The starting design is an antibody Fv that sits across helices and strands of a DUF1828 domain-containing protein from Pseudomonadota.

Target: MLELTFFDTTSTPKIISVSEHCYERLAEIGFSKKVDYKNNDLTIEGESYSINSVELTEENRKTLLALIEGERQEELEKIFRQIDENPTIKEIRENLFYVKELTEIYKALKAEGNIYFSYE

Starting design: VH: QVQLVQSGAEVKKPGASVKVSCKGSGYNFELYGHHWVRQAPGQRLEWIGEINHYFNNTKYNQKFKGRVTLTVDISASTAYMELSSLRSEDTAVYYCARDAPMDYDGEVKQIWGQGTLVTVSS VL: DVVMTQSPLSLPVTPGEPASISCRSSQSLLLSNGINRLNWYLQKPGQSPQLLIYGASNRASGVPDRFSGSGSGTDFTLKISRVEAEDVGVYYCMQKGFTSNTFGQGTKVEIK

Computed backbone of the complex, before any changes:
Amino acid sequence: MLELTFFDTTSTPKIISVSEHCYERLAEIGFSKKVDYKNNDLTIEGESYSINSVELTEENRKTLLALIEGERQEELEKIFRQIDENPTIKEIRENLFYVKELTEIYKALKAEGNIYFSYE
Amino acid sequence: QVQLVQSGAEVKKPGASVKVSCKGSGYNFELYGHHWVRQAPGQRLEWIGEINHYFNNTKYNQKFKGRVTLTVDISASTAYMELSSLRSEDTAVYYCARDAPMDYDGEVKQIWGQGTLVTVSS
Amino acid sequence: DVVMTQSPLSLPVTPGEPASISCRSSQSLLLSNGINRLNWYLQKPGQSPQLLIYGASNRASGVPDRFSGSGSGTDFTLKISRVEAEDVGVYYCMQKGFTSNTFGQGTKVEIK
Repeated sequence: MLELTFFDTTSTPKIISVSEHCYERLAEIGFSKKVDYKNNDLTIEGESYSINSVELTEENRKTLLALIEGERQEELEKIFRQIDENPTIKEIRENLFYVKELTEIYKALKAEGNIYFSYE
Repeated sequence: QVQLVQSGAEVKKPGASVKVSCKGSGYNFELYGHHWVRQAPGQRLEWIGEINHYFNNTKYNQKFKGRVTLTVDISASTAYMELSSLRSEDTAVYYCARDAPMDYDGEVKQIWGQGTLVTVSS
Repeated sequence: DVVMTQSPLSLPVTPGEPASISCRSSQSLLLSNGINRLNWYLQKPGQSPQLLIYGASNRASGVPDRFSGSGSGTDFTLKISRVEAEDVGVYYCMQKGFTSNTFGQGTKVEIK
């Protein structure tokens, strides 16, 4: 399963499953390259793990949120243009699904309780 | 179509090493992680490890205590599993599998290689 | 380490009849957002494993509606509403951990 996992110091992790398109677009827009992945020691349900992850510092949140905001805005504009171009039902559904995926990621990045994330 | 094609069967002696290949096609190989799983005759499936080259993230089952090495060759779109210091109990079919994405209908499909029989006998 | 225990280990069935396979985890697999990190796999005779169920209850692509998964936390069930000849094979549950994965012993389903 391609998943983004968000780690909170006070609860069990939260997982967002992503489509192949979302996963590849996140890589293309620099989601993995504009922040540093490190092995961080994380505690999950009382057990310690060394997990390759990104610390969600103020700077890293700002960087990642800007990427997601830009991508979401671009996809919404694409949908509006499609209305004028006789799109297929499949094309519309895929673009809206992708906007939903980006919105879930955005909300997770905005949640101040989330202090690390990783791909699984 | 998305495919994983593994190298052919191997016969090895105890103490040797084996390197099994898994060639991926039909997808962007460099972005995806790959799992390795084995199955000894009559035994359960056993997870060996996972390598995600793009995020430089490799995970190993501790049972193998550093005897296993997972690598990738991006230019060849090929993942490798090397198992050293072979024992007779390492006789098994070794499988690779790609991480399973969700499609736009919310469905998940996982792709597996055909398996590679490794026989370790004296 | 997380221990996964399946029962039964052998399950002879008559075609058209239901089948039920239990899987228990030594630790809870439930995450804070309600996701259970448990998958089910089928390995048909002479074939590679295939994913049937992910997240305890979600069917993978192309898996028939007669397969359903349920349960949460430590106790999980795979049900086949009406077994067909093509359903024979070994069924495995697997916990998906943050650093490792663990399969159950397998349940061999065969036509009696």

All structures and changes in binding described here are computed, and none is measured. Binder residues carry H: for the heavy chain or L: for the light chain, and target residues have no prefix. Numbering runs sequentially along each chain.

The heavy chain's CDR-H1 and CDR-H2 loops meet the target helix bearing Y23, E24 and A27, while CDR-H3 reaches from M1 and L2 past E20 to F97. The light chain covers E3, T12, I15, I44 and Y49. Each variant is compared with the parent sequence, the best design so far.

The first variant is H:D105Q in CDR-H3, where the aspartate forms a salt bridge with R93. Predicted binding is about the same. The glutamine finds no lasting contact, which suggests that the bridge contributes little.

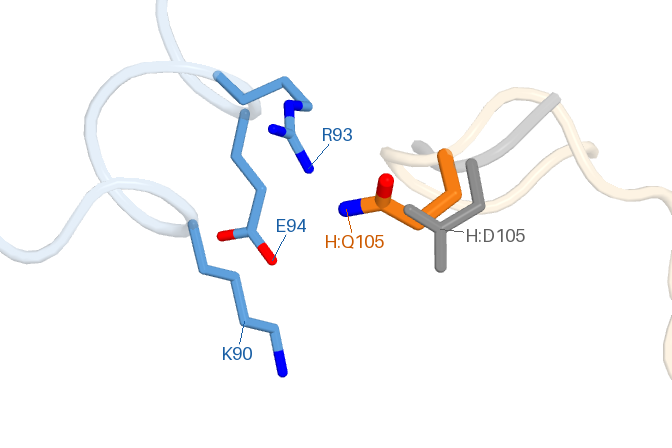
H:D105Q is shown near K90, R93 and E94, with the old side chain in gray, the new one in orange and target residues in blue. Only one of the repeated predictions is pictured each time, with dashes for its possible hydrogen bonds; some don't hold up in repeat predictions, and the text doesn't count them.

H:D105N replaces the same partner of R93 with a neutral amide of similar size. Predicted affinity holds steady. The bridge disappears again, so the charge looks dispensable, and the parent sequence stays as it is.

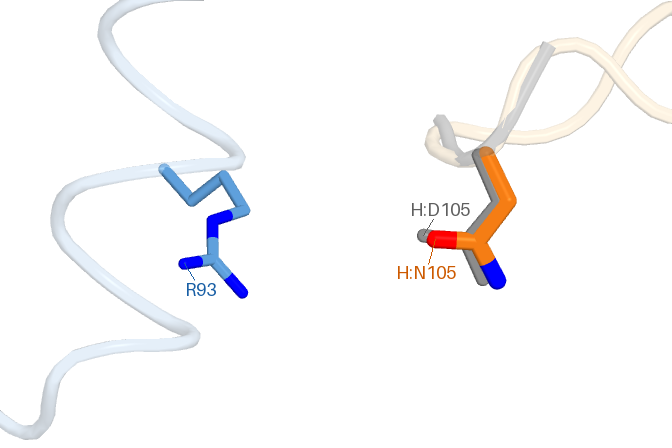
H:D105N is shown beside R93.

H:Y32E changes a CDR-H1 tyrosine that lies against L2, E20, Y23 and E24 and hydrogen-bonds to both glutamates. The result is a large predicted loss. The variant cannot be placed reliably on the target, but trading a broad ring for a negative charge beside two acids probably costs packing and adds repulsion.

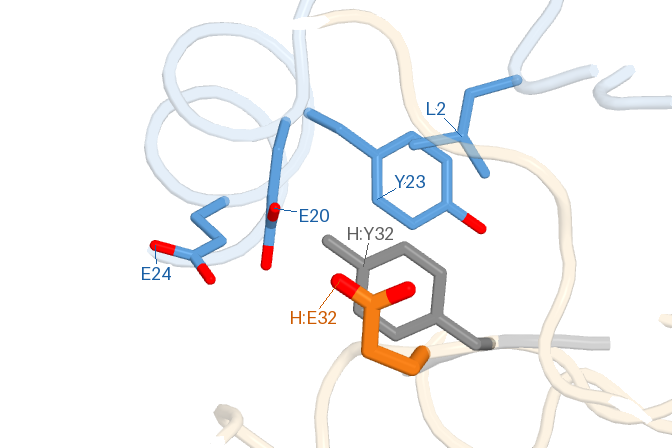
H:Y32E is shown among L2, E20, Y23 and E24.

H:D105E lengthens the acid that pairs with R93. Predicted binding is essentially unchanged. Glutamate keeps the salt bridge yet does no better than the amides, as might be expected of a charge pair exposed to water. H:D105 stays.

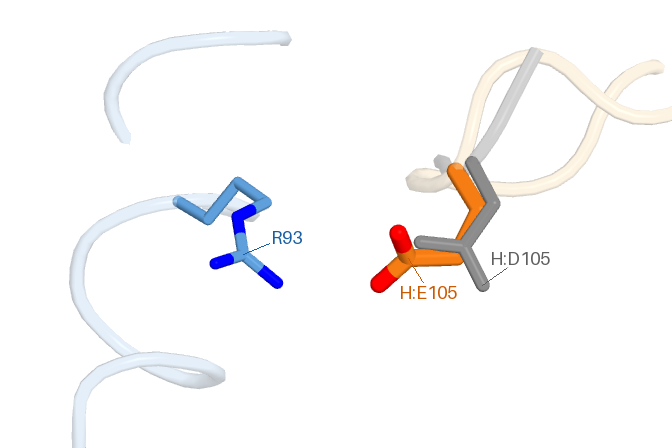
H:D105E is drawn with R93.

In CDR-H2, H:F55W enlarges a ring that rests against Y23, S32, Y37 and Y119. There is no clear predicted gain or loss. Tryptophan retains those neighbours, reaches F31 and hydrogen-bonds to Y23, so extra contacts need not bring a benefit. The swap is not kept.

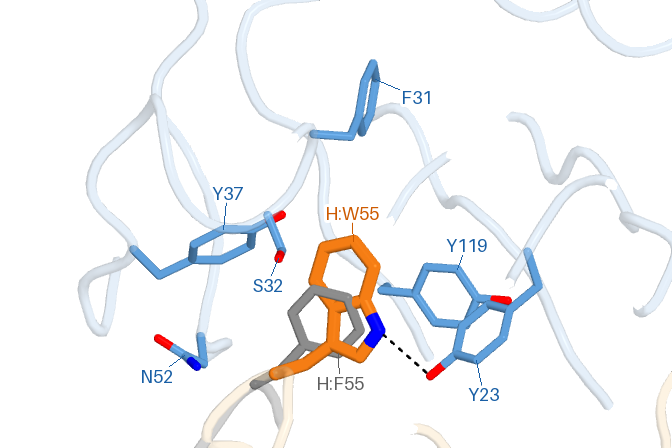
H:F55W is shown with Y23, F31, S32, Y37, N52 and Y119.

The next variant pairs H:Y32W with H:D99N. The tyrosine contacts L2, E20, Y23 and E24, and the CDR-H3 aspartate touches L2. Predicted affinity increases, and both swaps enter the parent sequence.

Tryptophan preserves the packing and the hydrogen bond to E24, though not the one to E20. Asparagine stays against L2 and adds hydrogen bonds to the backbones of M1 and E120, while the salt bridge from H:K59 to E120 is lost. A broader ring may help, as may an amide that can donate hydrogen bonds where aspartate cannot, but neither swap is tested alone.

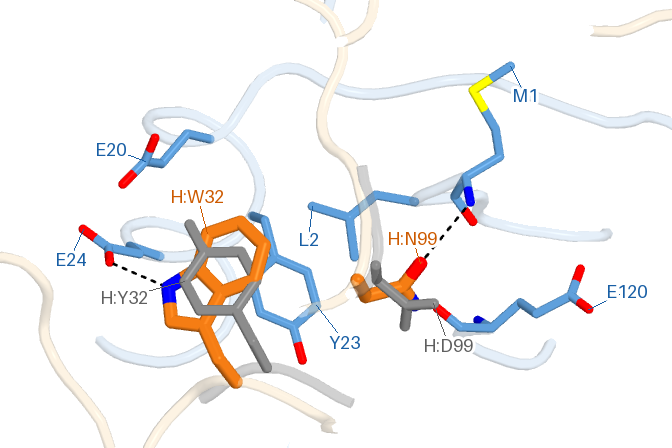
H:Y32W and H:D99N are shown with M1, L2, E20, Y23, E24 and E120.

L:F98L alters the CDR-L3 phenylalanine, which now lies against P13, I44 and Y49. Predicted binding is weaker. Leucine reaches only I44, so this nonpolar patch seems to need the span of a ring. The phenylalanine stays.

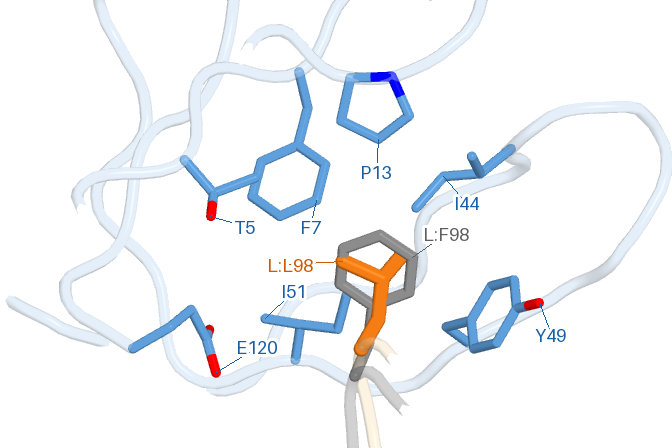
L:F98L is shown with surrounding target residues, including P13, I44 and Y49.

H:Y54E replaces a CDR-H2 tyrosine that touches A27, S32 and K33 and hydrogen-bonds to S32 and the A27 backbone. This brings a predicted gain, and the swap is carried forward. Glutamate keeps the contact and hydrogen bond with S32, while H:N28 gains a hydrogen bond to E24 and H:F55 meets A27. A carboxylate is a good acceptor for a serine hydroxyl, and nearby K33 may favor its charge, although no salt bridge appears.

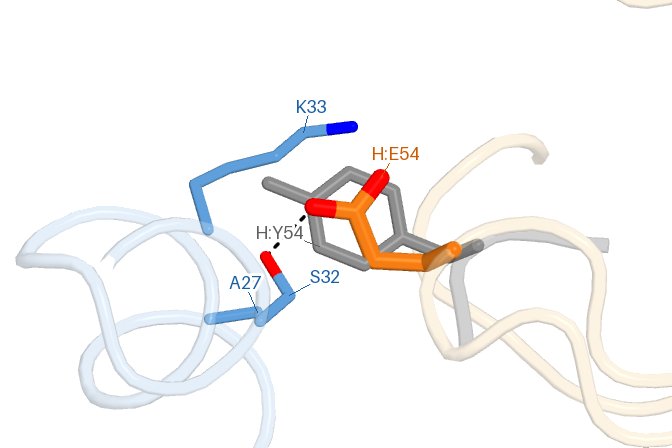
H:Y54E is shown beside A27, S32 and K33.

H:E54L then exchanges that glutamate, bonded to S32, for a nonpolar side chain. Predicted affinity decreases. Leucine still touches S32 but cannot hydrogen-bond to it, and the new contacts of H:N28 and H:F55 vanish. The site appears to prefer a polar partner, and glutamate remains.

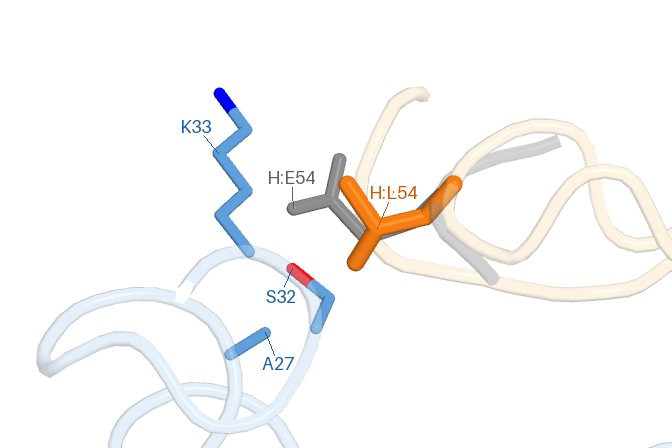
H:E54L is drawn with A27, S32 and K33.

At the base of CDR-H3, H:R98W replaces an arginine that forms a salt bridge with E20 in the parent sequence. Predicted binding is much weaker. Tryptophan makes no stable contact with the target, and H:N28 lets go of E24. Losing the charge pair is a likely cause, and the bulky ring may also disturb neighbouring loops.

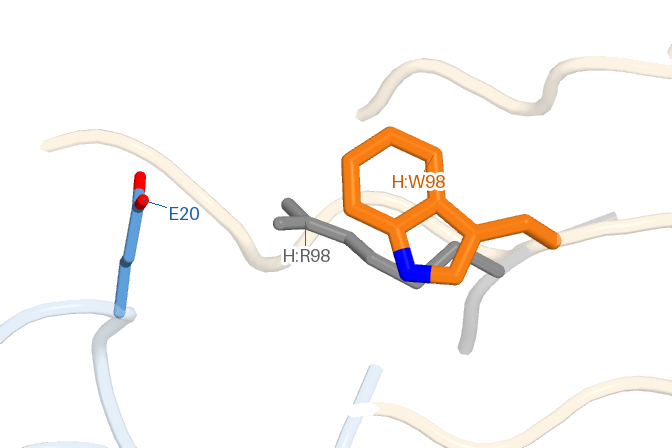
H:R98W is shown beside E20.

In CDR-L1, L:N33L changes an asparagine that touches T12 and hydrogen-bonds to the P13 backbone. A predicted loss follows. Leucine only grazes P13 and K14, and H:N99 loses its bond to M1. An available backbone group is probably better served by an amide than by a hydrocarbon.

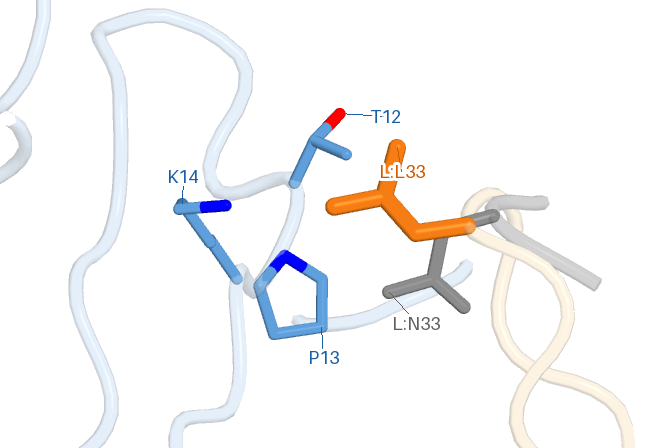
L:N33L is shown with T12, P13 and K14.

H:Y104H puts a smaller ring in CDR-H3, where tyrosine lies against S19, E94 and F97. Predicted affinity hardly moves. Histidine gives up S19 but retains the other two, which seems to be enough. The parent sequence keeps tyrosine.

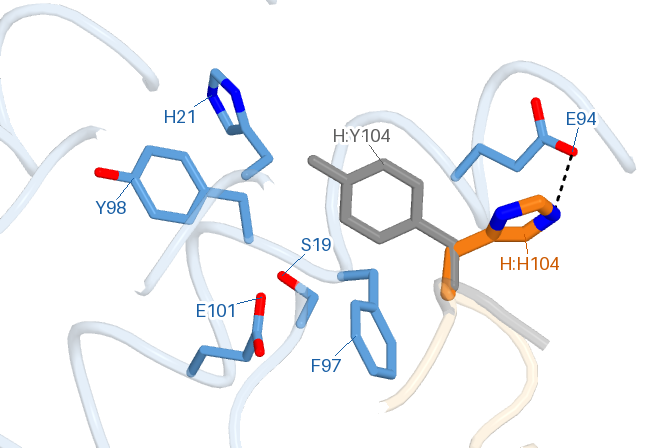
H:Y104H is shown among S19, H21, E94, F97, Y98 and E101.

Another variant combines H:F55W with L:L31D. The phenylalanine now contacts A27, F31, S32, Y37 and Y119, and the CDR-L1 leucine touches E45. Predicted affinity decreases sharply.

Tryptophan remains well surrounded, but the aspartate sits against I15 instead of E45. L:S32 loses its backbone hydrogen bond to E45, and the H:R98 bridge to E20 breaks. Since H:F55W was neutral earlier, suspicion falls on repulsion between the new aspartate and E45. That earlier test used a different parent sequence, however, so the blame is uncertain. Neither swap is kept.

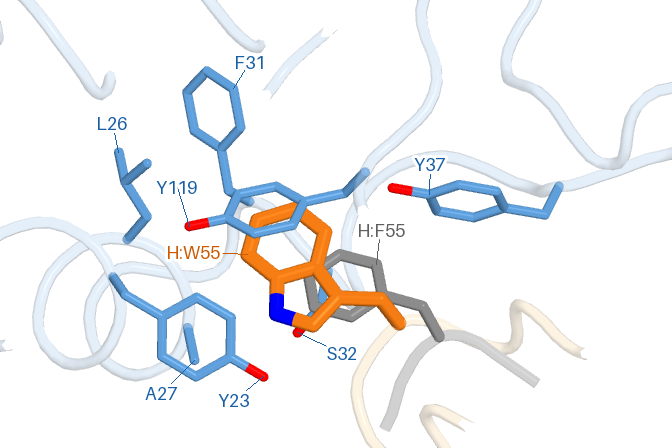
H:F55W is shown with Y23, L26, A27, F31, S32, Y37 and Y119.

H:R98G removes the side chain that pairs with E20. The predicted loss is large. No dependable model of the complex emerges, so new contacts cannot be read. With both a bulky and a minimal replacement faring badly, arginine's charge and reach probably matter, perhaps along with its support of the loop.

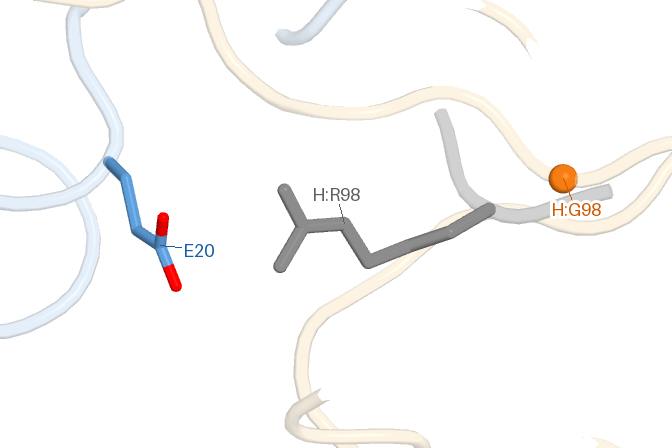
H:R98G is drawn with E20.

H:P101G replaces a CDR-H3 proline resting against S19 and E20. Predicted binding is much stronger, and the swap joins the parent sequence. Glycine itself only brushes L2 and E20. Its neighbour H:M102, however, now packs against V18 and S19 and moves its backbone hydrogen bond from V18 to E20.

Proline restricts the backbone, so glycine may let the loop settle more comfortably. The E20 bond alone is unlikely to explain the result, since it also appears in the starting design and with H:E54L.

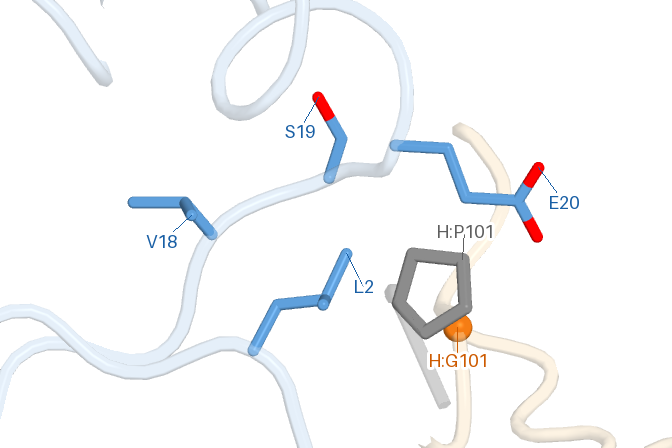
H:P101G is shown with L2, V18, S19 and E20.

L:I35V shortens a CDR-L1 isoleucine that only just reaches I15. Predicted binding stays level. Valine has no persistent target contact, and there was probably little to lose. The parent sequence is unchanged.

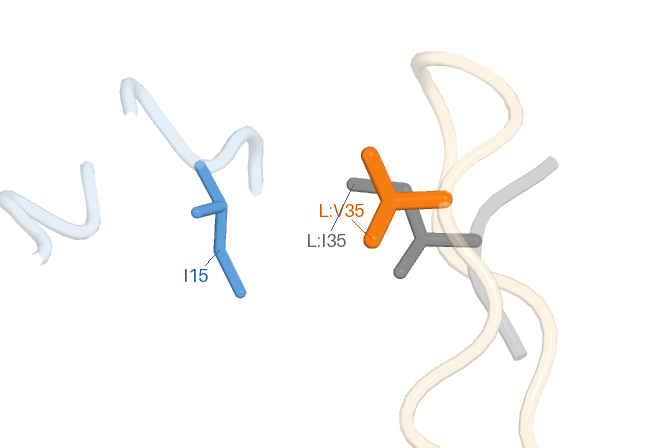
L:I35V is shown near I15.

The best design overall carries H:Y32W, H:Y54E, H:D99N and H:P101G. It shows a large predicted gain over the start, and its interface is modelled with confidence.

Final design: VH: QVQLVQSGAEVKKPGASVKVSCKGSGYNFELWGHHWVRQAPGQRLEWIGEINHEFNNTKYNQKFKGRVTLTVDISASTAYMELSSLRSEDTAVYYCARNAGMDYDGEVKQIWGQGTLVTVSS VL: DVVMTQSPLSLPVTPGEPASISCRSSQSLLLSNGINRLNWYLQKPGQSPQLLIYGASNRASGVPDRFSGSGSGTDFTLKISRVEAEDVGVYYCMQKGFTSNTFGQGTKVEIK

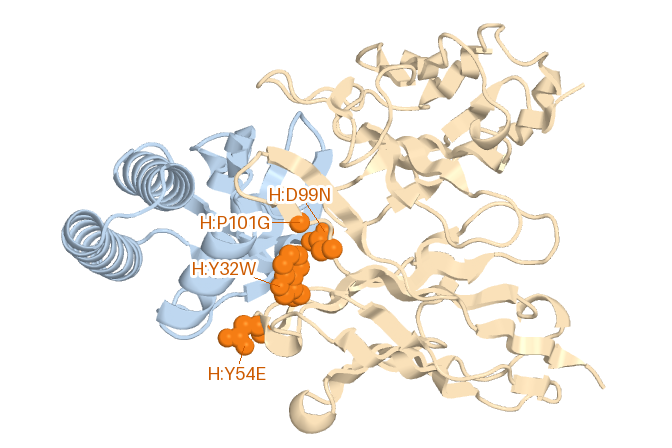
The final complex is shown with the target in pale blue, the binder in pale orange and the side chains that differ from the start as orange spheres.

Against this target, the predictions favor a binder built around the acidic helix bearing E20 and E24. That means an aromatic ring able to donate a hydrogen bond at H:32, arginine at H:98, and flexible glycine at H:101 next to the packing of H:M102. Asparagine at H:99 suits the M1 backbone, though its support comes only in combination with H:W32. Around this core, they favor glutamate at H:54 for S32, phenylalanine at L:98 for the P13, I44 and Y49 patch, and asparagine over leucine at L:33.

Either ring tried serves at H:55 and H:104, and the swaps at H:105 and L:35 make little predicted difference. The changes to avoid are replacing H:R98, shrinking L:F98, putting leucine in place of the polar side chains at H:54 or L:33, and placing an acid near the target's glutamates at H:32 or, less certainly, L:31.